# Substitutions in a nanobody modelled against the core-binding domain of XerC

The starting design is a 121-residue nanobody (VHH) set against a largely helical face of the core-binding domain of the tyrosine recombinase XerC from Shewanella oneidensis. All structures and outcomes here are computed, and none has been measured.

Target sequence: ARCHSYLQQFEAYMQSERQLSAHTVRNYLYELQRGRELLPEGIDLLNVGREHWQQVLAKLHRKGLSPRSLSLWLSAVKQWGEFLL

Starting nanobody sequence: QVQLQESGGGLEQPGGSLRLSCATSGVTFGLYFVGWYRQAPGKQRELVATFDPGGKISYADFVEGRFTISRDNAKNTVYLQMNGLRPEDTAVYYCHALRVDFREYYLAGYWGQGTQVTVSS

Predicted structure:
Amino acid sequence: ARCHSYLQQFEAYMQSERQLSAHTVRNYLYELQRGRELLPEGIDLLNVGREHWQQVLAKLHRKGLSPRSLSLWLSAVKQWGEFLL
Amino acid sequence: QVQLQESGGGLEQPGGSLRLSCATSGVTFGLYFVGWYRQAPGKQRELVATFDPGGKISYADFVEGRFTISRDNAKNTVYLQMNGLRPEDTAVYYCHALRVDFREYYLAGYWGQGTQVTVSS
């Protein structure tokens, strides 16, 4: 419930302020949530830091995500970081 | 400026061994994931083994303790010792170096040309 509210605001931000296509918004939400599922216990999207994202990246890399998929994921993380500013 | 050159592939019998080498230039091990991928005919490229920038080693599950990744920092070379070879290990093996910077949100990846490993059935 808490995470659902943040993601709806993020979705609106990407659609309205960044004017990203519906396809791009859907992909970024999917990739951000995939990364969120790999965060350490006690860390959520509102208190995630650089070292946590580095740990997530290592996990995604170990799971075999292609460099192209990692690039898409990183773009989603960038959008999230910009949203919080 | 990053260059990766693999060697050491070849033809082996089941149960045999090979040692792959990846000569690197322009790779700072503390800044890159460096390791090995493989691609069998008709399949997607998959991770085999990697060093992360902190030096932690990870292996794909299918390795099952048969392969060992190592590196020689003085020679700027990464190795993959492959023991207990099986026909399903037949693939082109690629050296890969990946740098990710979360401050600037960029990703730079580099591939070698690949070396063929063939395990006869």

Numbering is sequential along each chain, without an antibody scheme. In CDR3, Phe102 lies against the target's Arg50, Trp53, Gln54, Leu57, Trp73 and Leu74. Val100, Tyr105 and Leu107 also surround target Leu74, and His96 meets target Pro67. Phe33 of CDR1, framework Leu47 and Thr50 of CDR2 gather at target His61, while Lys56 and Ser58 lie by target Arg62.

Each step modifies the template, meaning the best design so far, and is compared with it. All substitutions are in the nanobody.

## 1. L98R and R103W

With L98R and R103W in CDR3, predicted binding is weaker, and the substitutions are dropped. In the template, Leu98 brushes target His61 and Leu70, and Arg103 grazes target Arg50. The variant cannot be placed reliably. A charge beside Leu70 or a bulky indole beside Arg50 could be responsible.

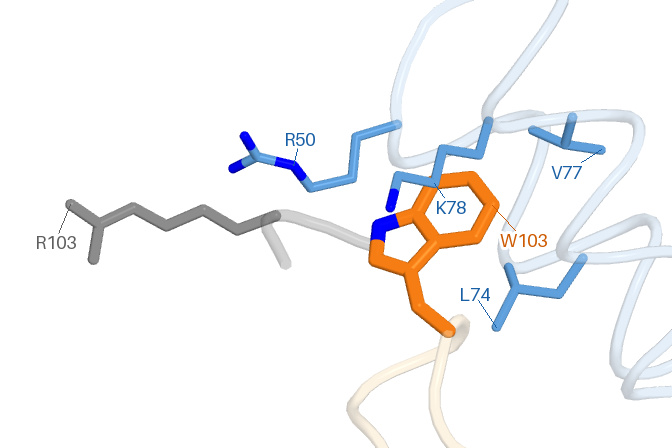
R103W (old side chain gray, new orange) with target Arg50, Leu74, Val77 and Lys78 (blue), the variant overlaid on the template's pose. The close-ups each come from a single predicted structure, whose polar contacts are dashed; the discussion ignores those that don't recur across predictions.

## 2. S58T and Y105E

Computed binding goes down with S58T and Y105E, and the template stays. Ser58 touches target Arg62, while Tyr105 covers target Leu74, Val77 and Lys78. Glutamate might pair with the lysine but offers little to its nonpolar neighbours, which may explain why no dependable arrangement emerges.

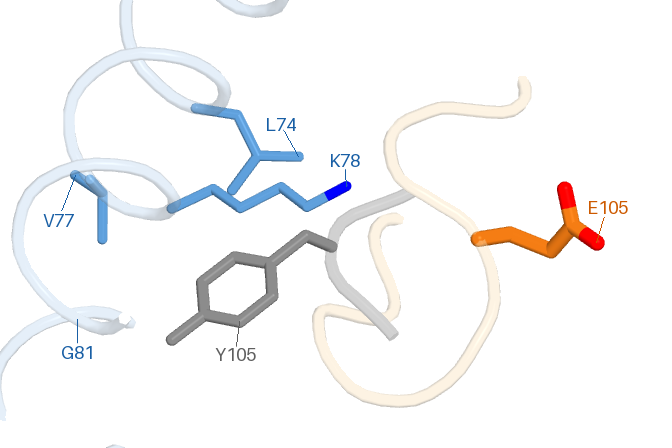
Y105E near target Leu74, Val77, Lys78 and Gly81, overlaid on the template's pose.

## 3. H96S and V100Y

H96S and V100Y weaken predicted binding and are not kept. Serine may be too short to replace His96 against target Pro67, and tyrosine too large for the space Val100 fills by target Leu57 and Leu74. The variant's position is uncertain, so neither explanation can be checked.

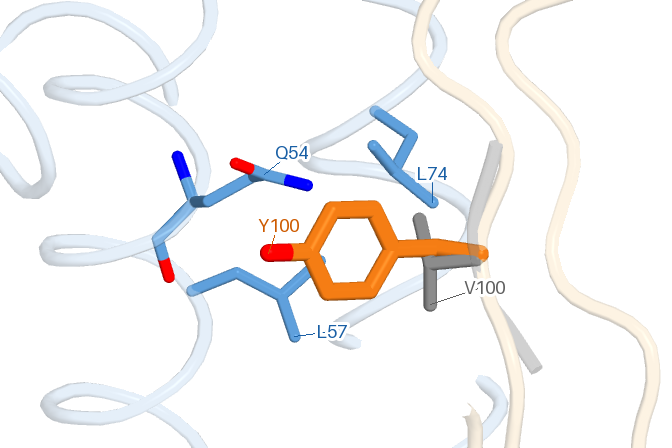
V100Y with target Gln54, Leu57 and Leu74.

## 4. F102Y and Y105E

When F102Y accompanies Y105E, computed binding goes down, so both are discarded. The model no longer settles on a binding mode. Tyrosine adds a hydroxyl where Phe102 nestles among target Trp53, Leu57 and Trp73, and burying it could be costly. Replacing the Tyr105 ring with a charge might also suffice.

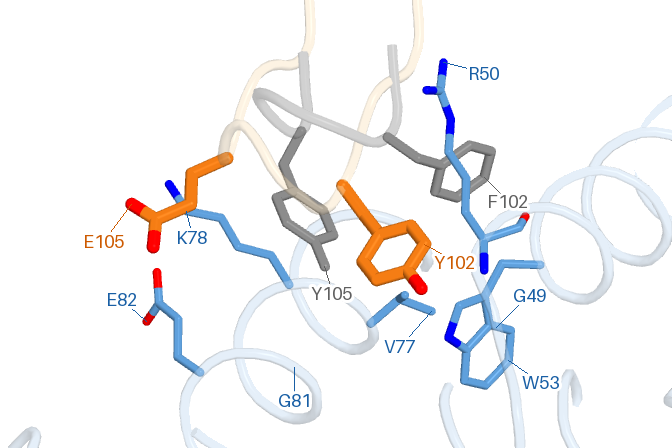
F102Y and Y105E with target Arg50, Trp53, Val77 and Lys78.

## 5. F33Y and Y105H

Predicted binding is weaker for F33Y with Y105H, leaving the template unchanged. Phe33 rests on target Leu57, Ala58 and His61, and Tyr105 on the patch around target Val77. Both positions remain aromatic but become more polar, and the complex is poorly defined. A ring alone may therefore be insufficient at one or both.

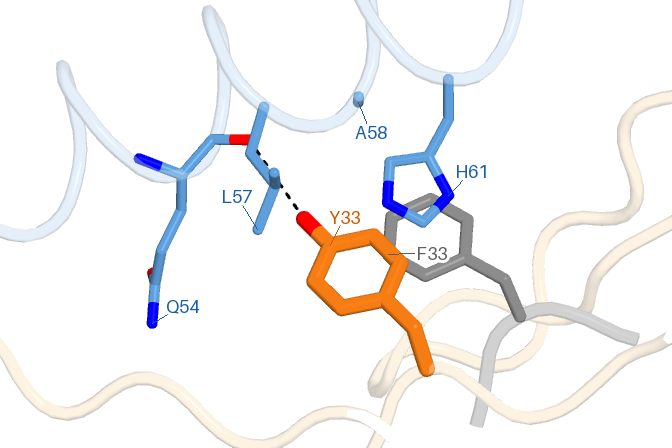
F33Y with target Gln54, Leu57, Ala58 and His61.

## 6. F33E and S58D

The acidic pair F33E and S58D lowers computed binding and is set aside. Asp58 could in principle attract target Arg62, which Ser58 touches, but the model finds no trustworthy placement. Glu33 puts a charge where a ring covered target Leu57 and Ala58, a plausible penalty.

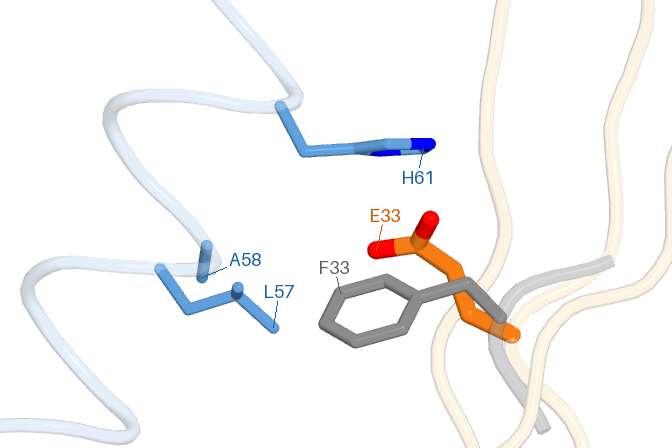
F33E with target Leu57, Ala58 and His61, overlaid on the template's pose.

## 7. S58D and A108N

With S58D and A108N, computed binding goes down, and the template stands. Ala108 in CDR3 has no consistent target contact, yet the variant's docking is unreliable. Either aspartate suits the site by target Arg62 less well than its charge suggests, or asparagine disturbs the loop.

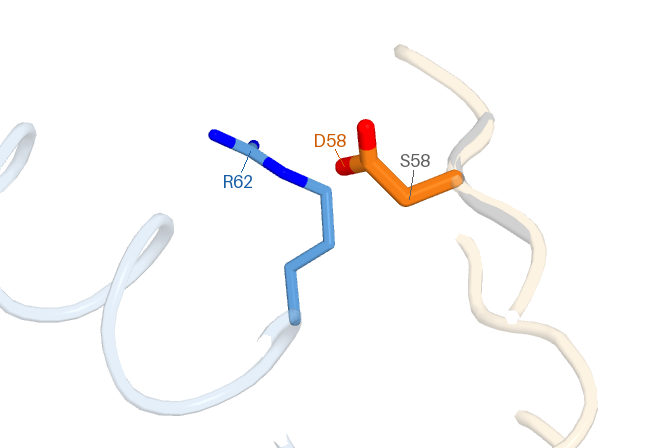
S58D beside target Arg62, overlaid on the template's pose.

## 8. F33L and Y106R

F33L and Y106R leave predicted binding about the same and are not adopted. Leu33 keeps target Ala58 and His61 but no longer reaches Leu57. Arg106, like the tyrosine before it, only skims target Leu74.

Elsewhere, Leu98 now meets target Leu57, and the Val100 backbone hydrogen-bonds to target Gln54. Thr50 loses target His61, and Phe102 loses target Leu57 and Trp73. These gains and losses may roughly cancel.

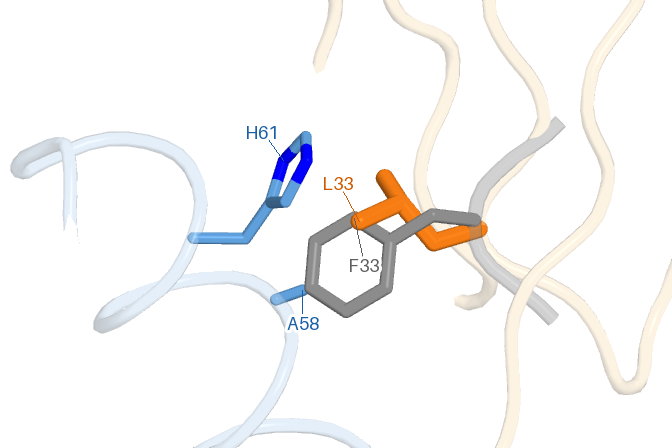
F33L with target Ala58 and His61, the template overlaid on the variant's pose.

## 9. R103Y and Y105A

Combining R103Y with Y105A gives weaker predicted binding, and neither is retained. Arg103 has only a marginal contact with target Arg50, whereas alanine removes the ring that spans target Leu74, Val77 and Lys78. That loss is the likelier reason for the uncertain placement, though it is not tested alone.

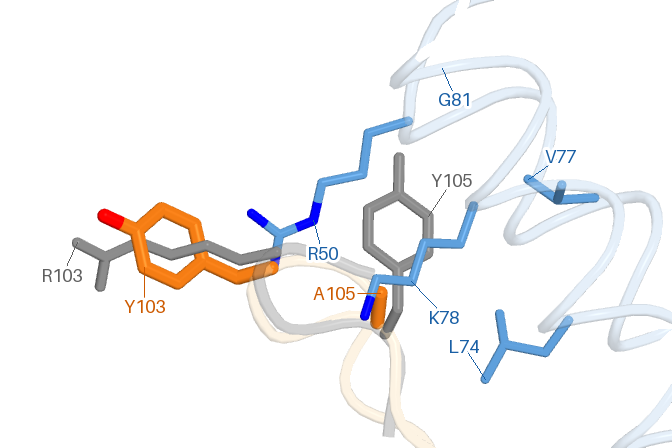
Y105A and R103Y with target Arg50, Leu74, Val77 and Lys78.

## 10. F102Y and R103L

Computed binding goes down for F102Y with R103L, so the template is kept. Leucine removes a positive charge near target Arg50, which might seem helpful, but no convincing complex forms. As in step 4, the hydroxyl at 102 may fit poorly among the target's nonpolar side chains, although the partner substitution could contribute.

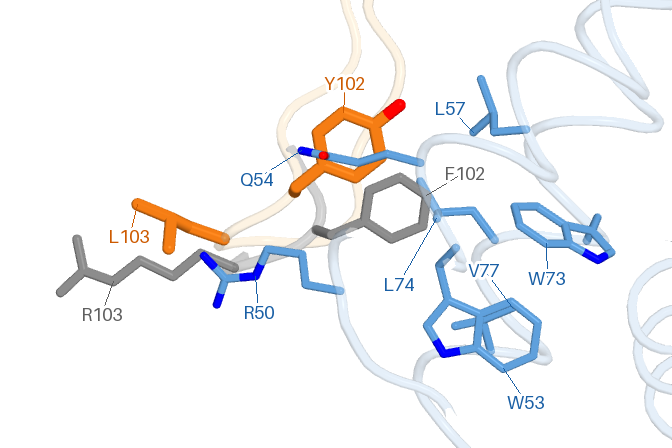
F102Y and R103L with target Arg50, Trp53, Leu57, Trp73 and Leu74.

## 11. L31K and G109S

L31K and G109S make predicted binding far stronger, and this variant becomes the template. Position 31 in CDR1 makes no lasting target contact as either leucine or lysine. Ser109 in CDR3 lightly touches target Pro67, where glycine had no steady contact.

So small a contact does not explain so large a gain. Serine may restrain the loop, or lysine may better suit an exposed site, but their effects cannot be separated.

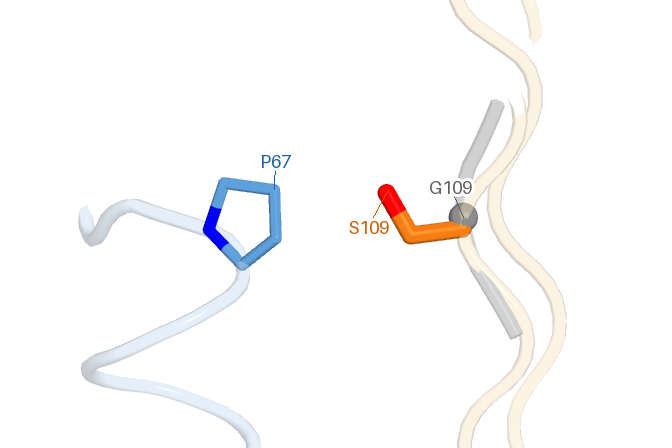
G109S beside target Pro67.

## 12. D52E and Y105N

Predicted binding is far weaker with D52E and Y105N, and both are rejected. In the new template, Asp52 of CDR2 forms a salt bridge with target Arg62, which the longer glutamate may misalign. The small, polar Asn105 is unlikely to cover target Leu74 and Val77 as tyrosine does. The variant's own contacts cannot be assigned with confidence.

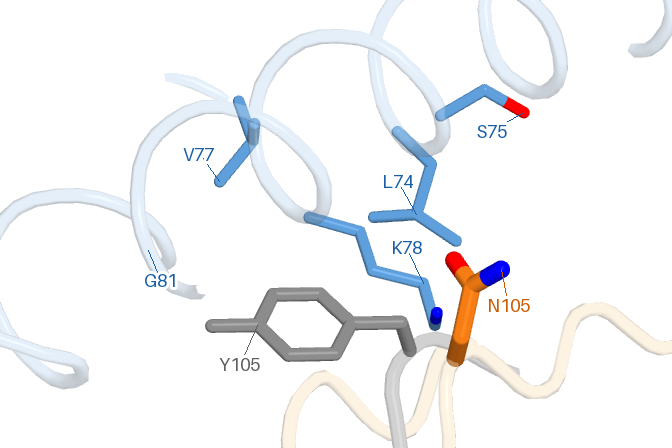
Y105N with target Leu74, Ser75, Val77 and Lys78.

## 13. Y105R and Y106R

Y105R with Y106R sends computed binding sharply down, and the template holds. No clear binding mode remains. Tyr106 only grazes target Leu74, and arginine was accommodated there in step 8. Suspicion therefore falls on Arg105, which trades the ring over target Val77 for a like charge near target Lys78.

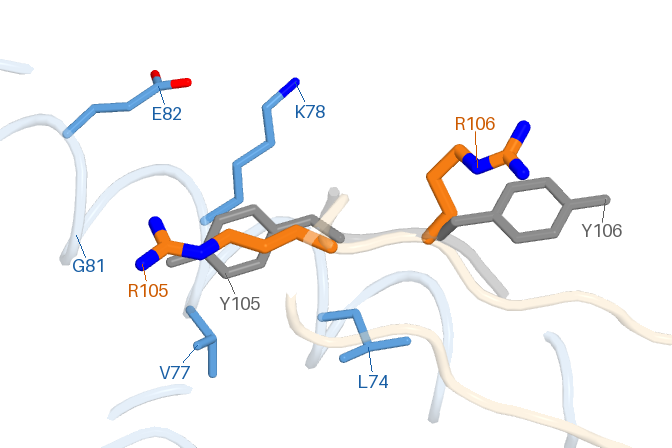
Y105R and Y106R with target Leu74, Val77, Lys78 and Glu82.

## 14. S58T and S109A

For S58T and S109A, predicted binding is weaker, so both serines stay. Thr58 still contacts target Arg62. Ala109 sits more fully against target Pro67 than serine does, while framework Tyr37 loses its contact with that proline. The lost contact or the missing hydroxyl at 109 may matter, but the cause is unresolved.

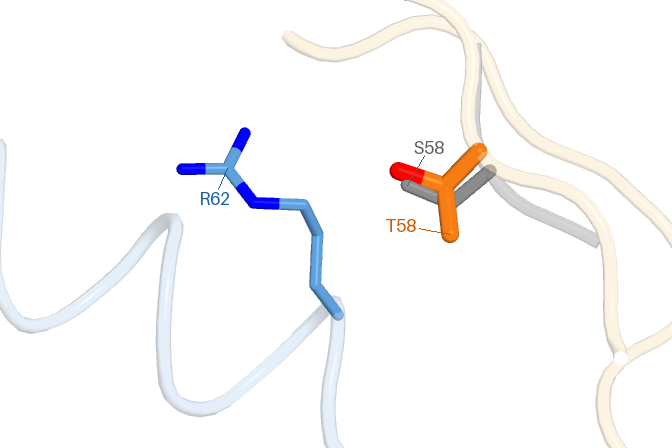
S58T beside target Arg62.

## 15. G30N and Y106T

Computed binding goes up with G30N and Y106T, which are carried into the template. Position 30 in CDR1 has no steady target contact before or after, and Thr106 skims target Leu74 just as tyrosine does. The contacts do not account for the gain, which may come from altered loop conformation.

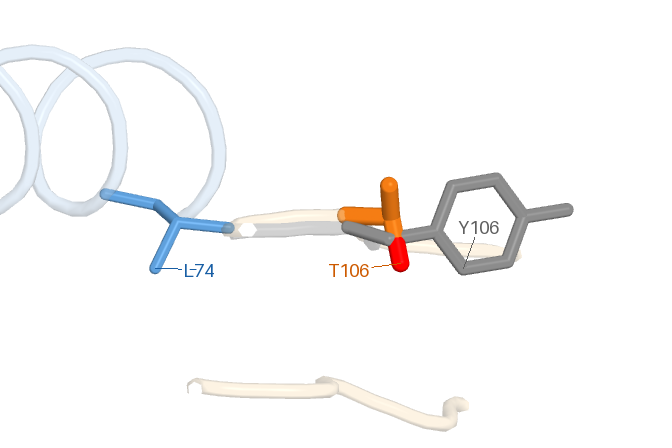
Y106T near target Leu74.

## 16. R103K and L107V

R103K and L107V weaken predicted binding and are not taken up. Arg103 leans against target Arg50 despite their like charges, whereas lysine only brushes it. The shorter Val107 keeps target Ser71 but exchanges Leu70 for Pro67. Framework Leu47 and Trp111 also lose target His61 and Pro67, respectively, so looser packing is a plausible cause.

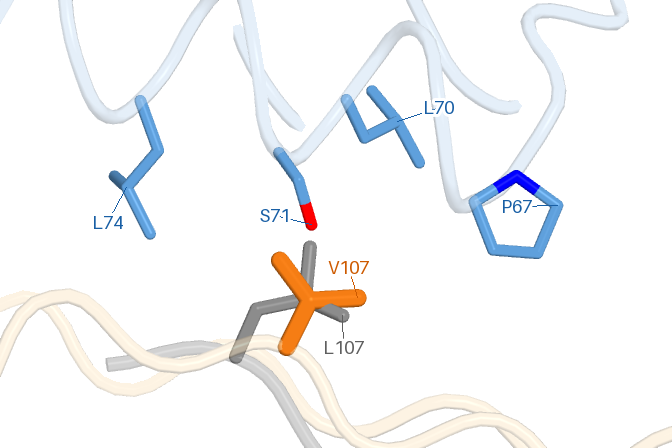
L107V with target Pro67, Leu70, Ser71 and Leu74.

## The resulting design

The best design is that of step 15, carrying G30N, L31K, Y106T and G109S. Its interface is modelled with confidence, and its predicted binding is far stronger than that of the start.

Final nanobody sequence: QVQLQESGGGLEQPGGSLRLSCATSGVTFNKYFVGWYRQAPGKQRELVATFDPGGKISYADFVEGRFTISRDNAKNTVYLQMNGLRPEDTAVYYCHALRVDFREYTLASYWGQGTQVTVSS

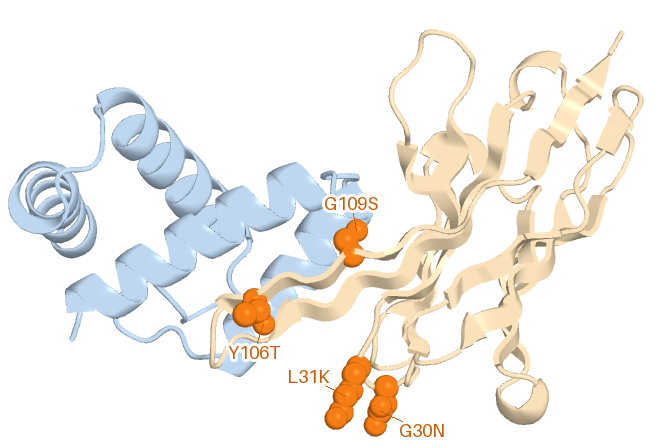
The final complex, with the target pale blue, the nanobody pale orange and side chains that differ from the start as orange spheres.

## What the predictions favor

The predictions favor nonpolar cover of the target's helical face. Nanobody Phe102 lies among target Trp53, Leu57, Trp73 and Leu74, with the compact Val100 alongside. Tyr105 spans target Leu74, Val77 and Lys78, and Leu107 reaches target Leu70 and Ser71. Position 33 suits a hydrophobic side chain by target Ala58 and His61, with phenylalanine retained and leucine accommodated.

At the margins, the favored design keeps Ser58 near target Arg62, Arg103 against target Arg50, and Ser109 and Trp111 at target Pro67. The predicted gains come from polar residues at 30, 31, 106 and 109, which have little direct contact with the target.

Since every step changes a pair of residues, the cautions are inferences. Computed binding goes down in every variant that replaces Tyr105, adds a hydroxyl to Phe102, makes position 33 more polar, or alters Ser58 or Arg103. The predictions thus favor preserving the nonpolar core and its neighbours, avoiding new charges within it, and varying the loop positions around it.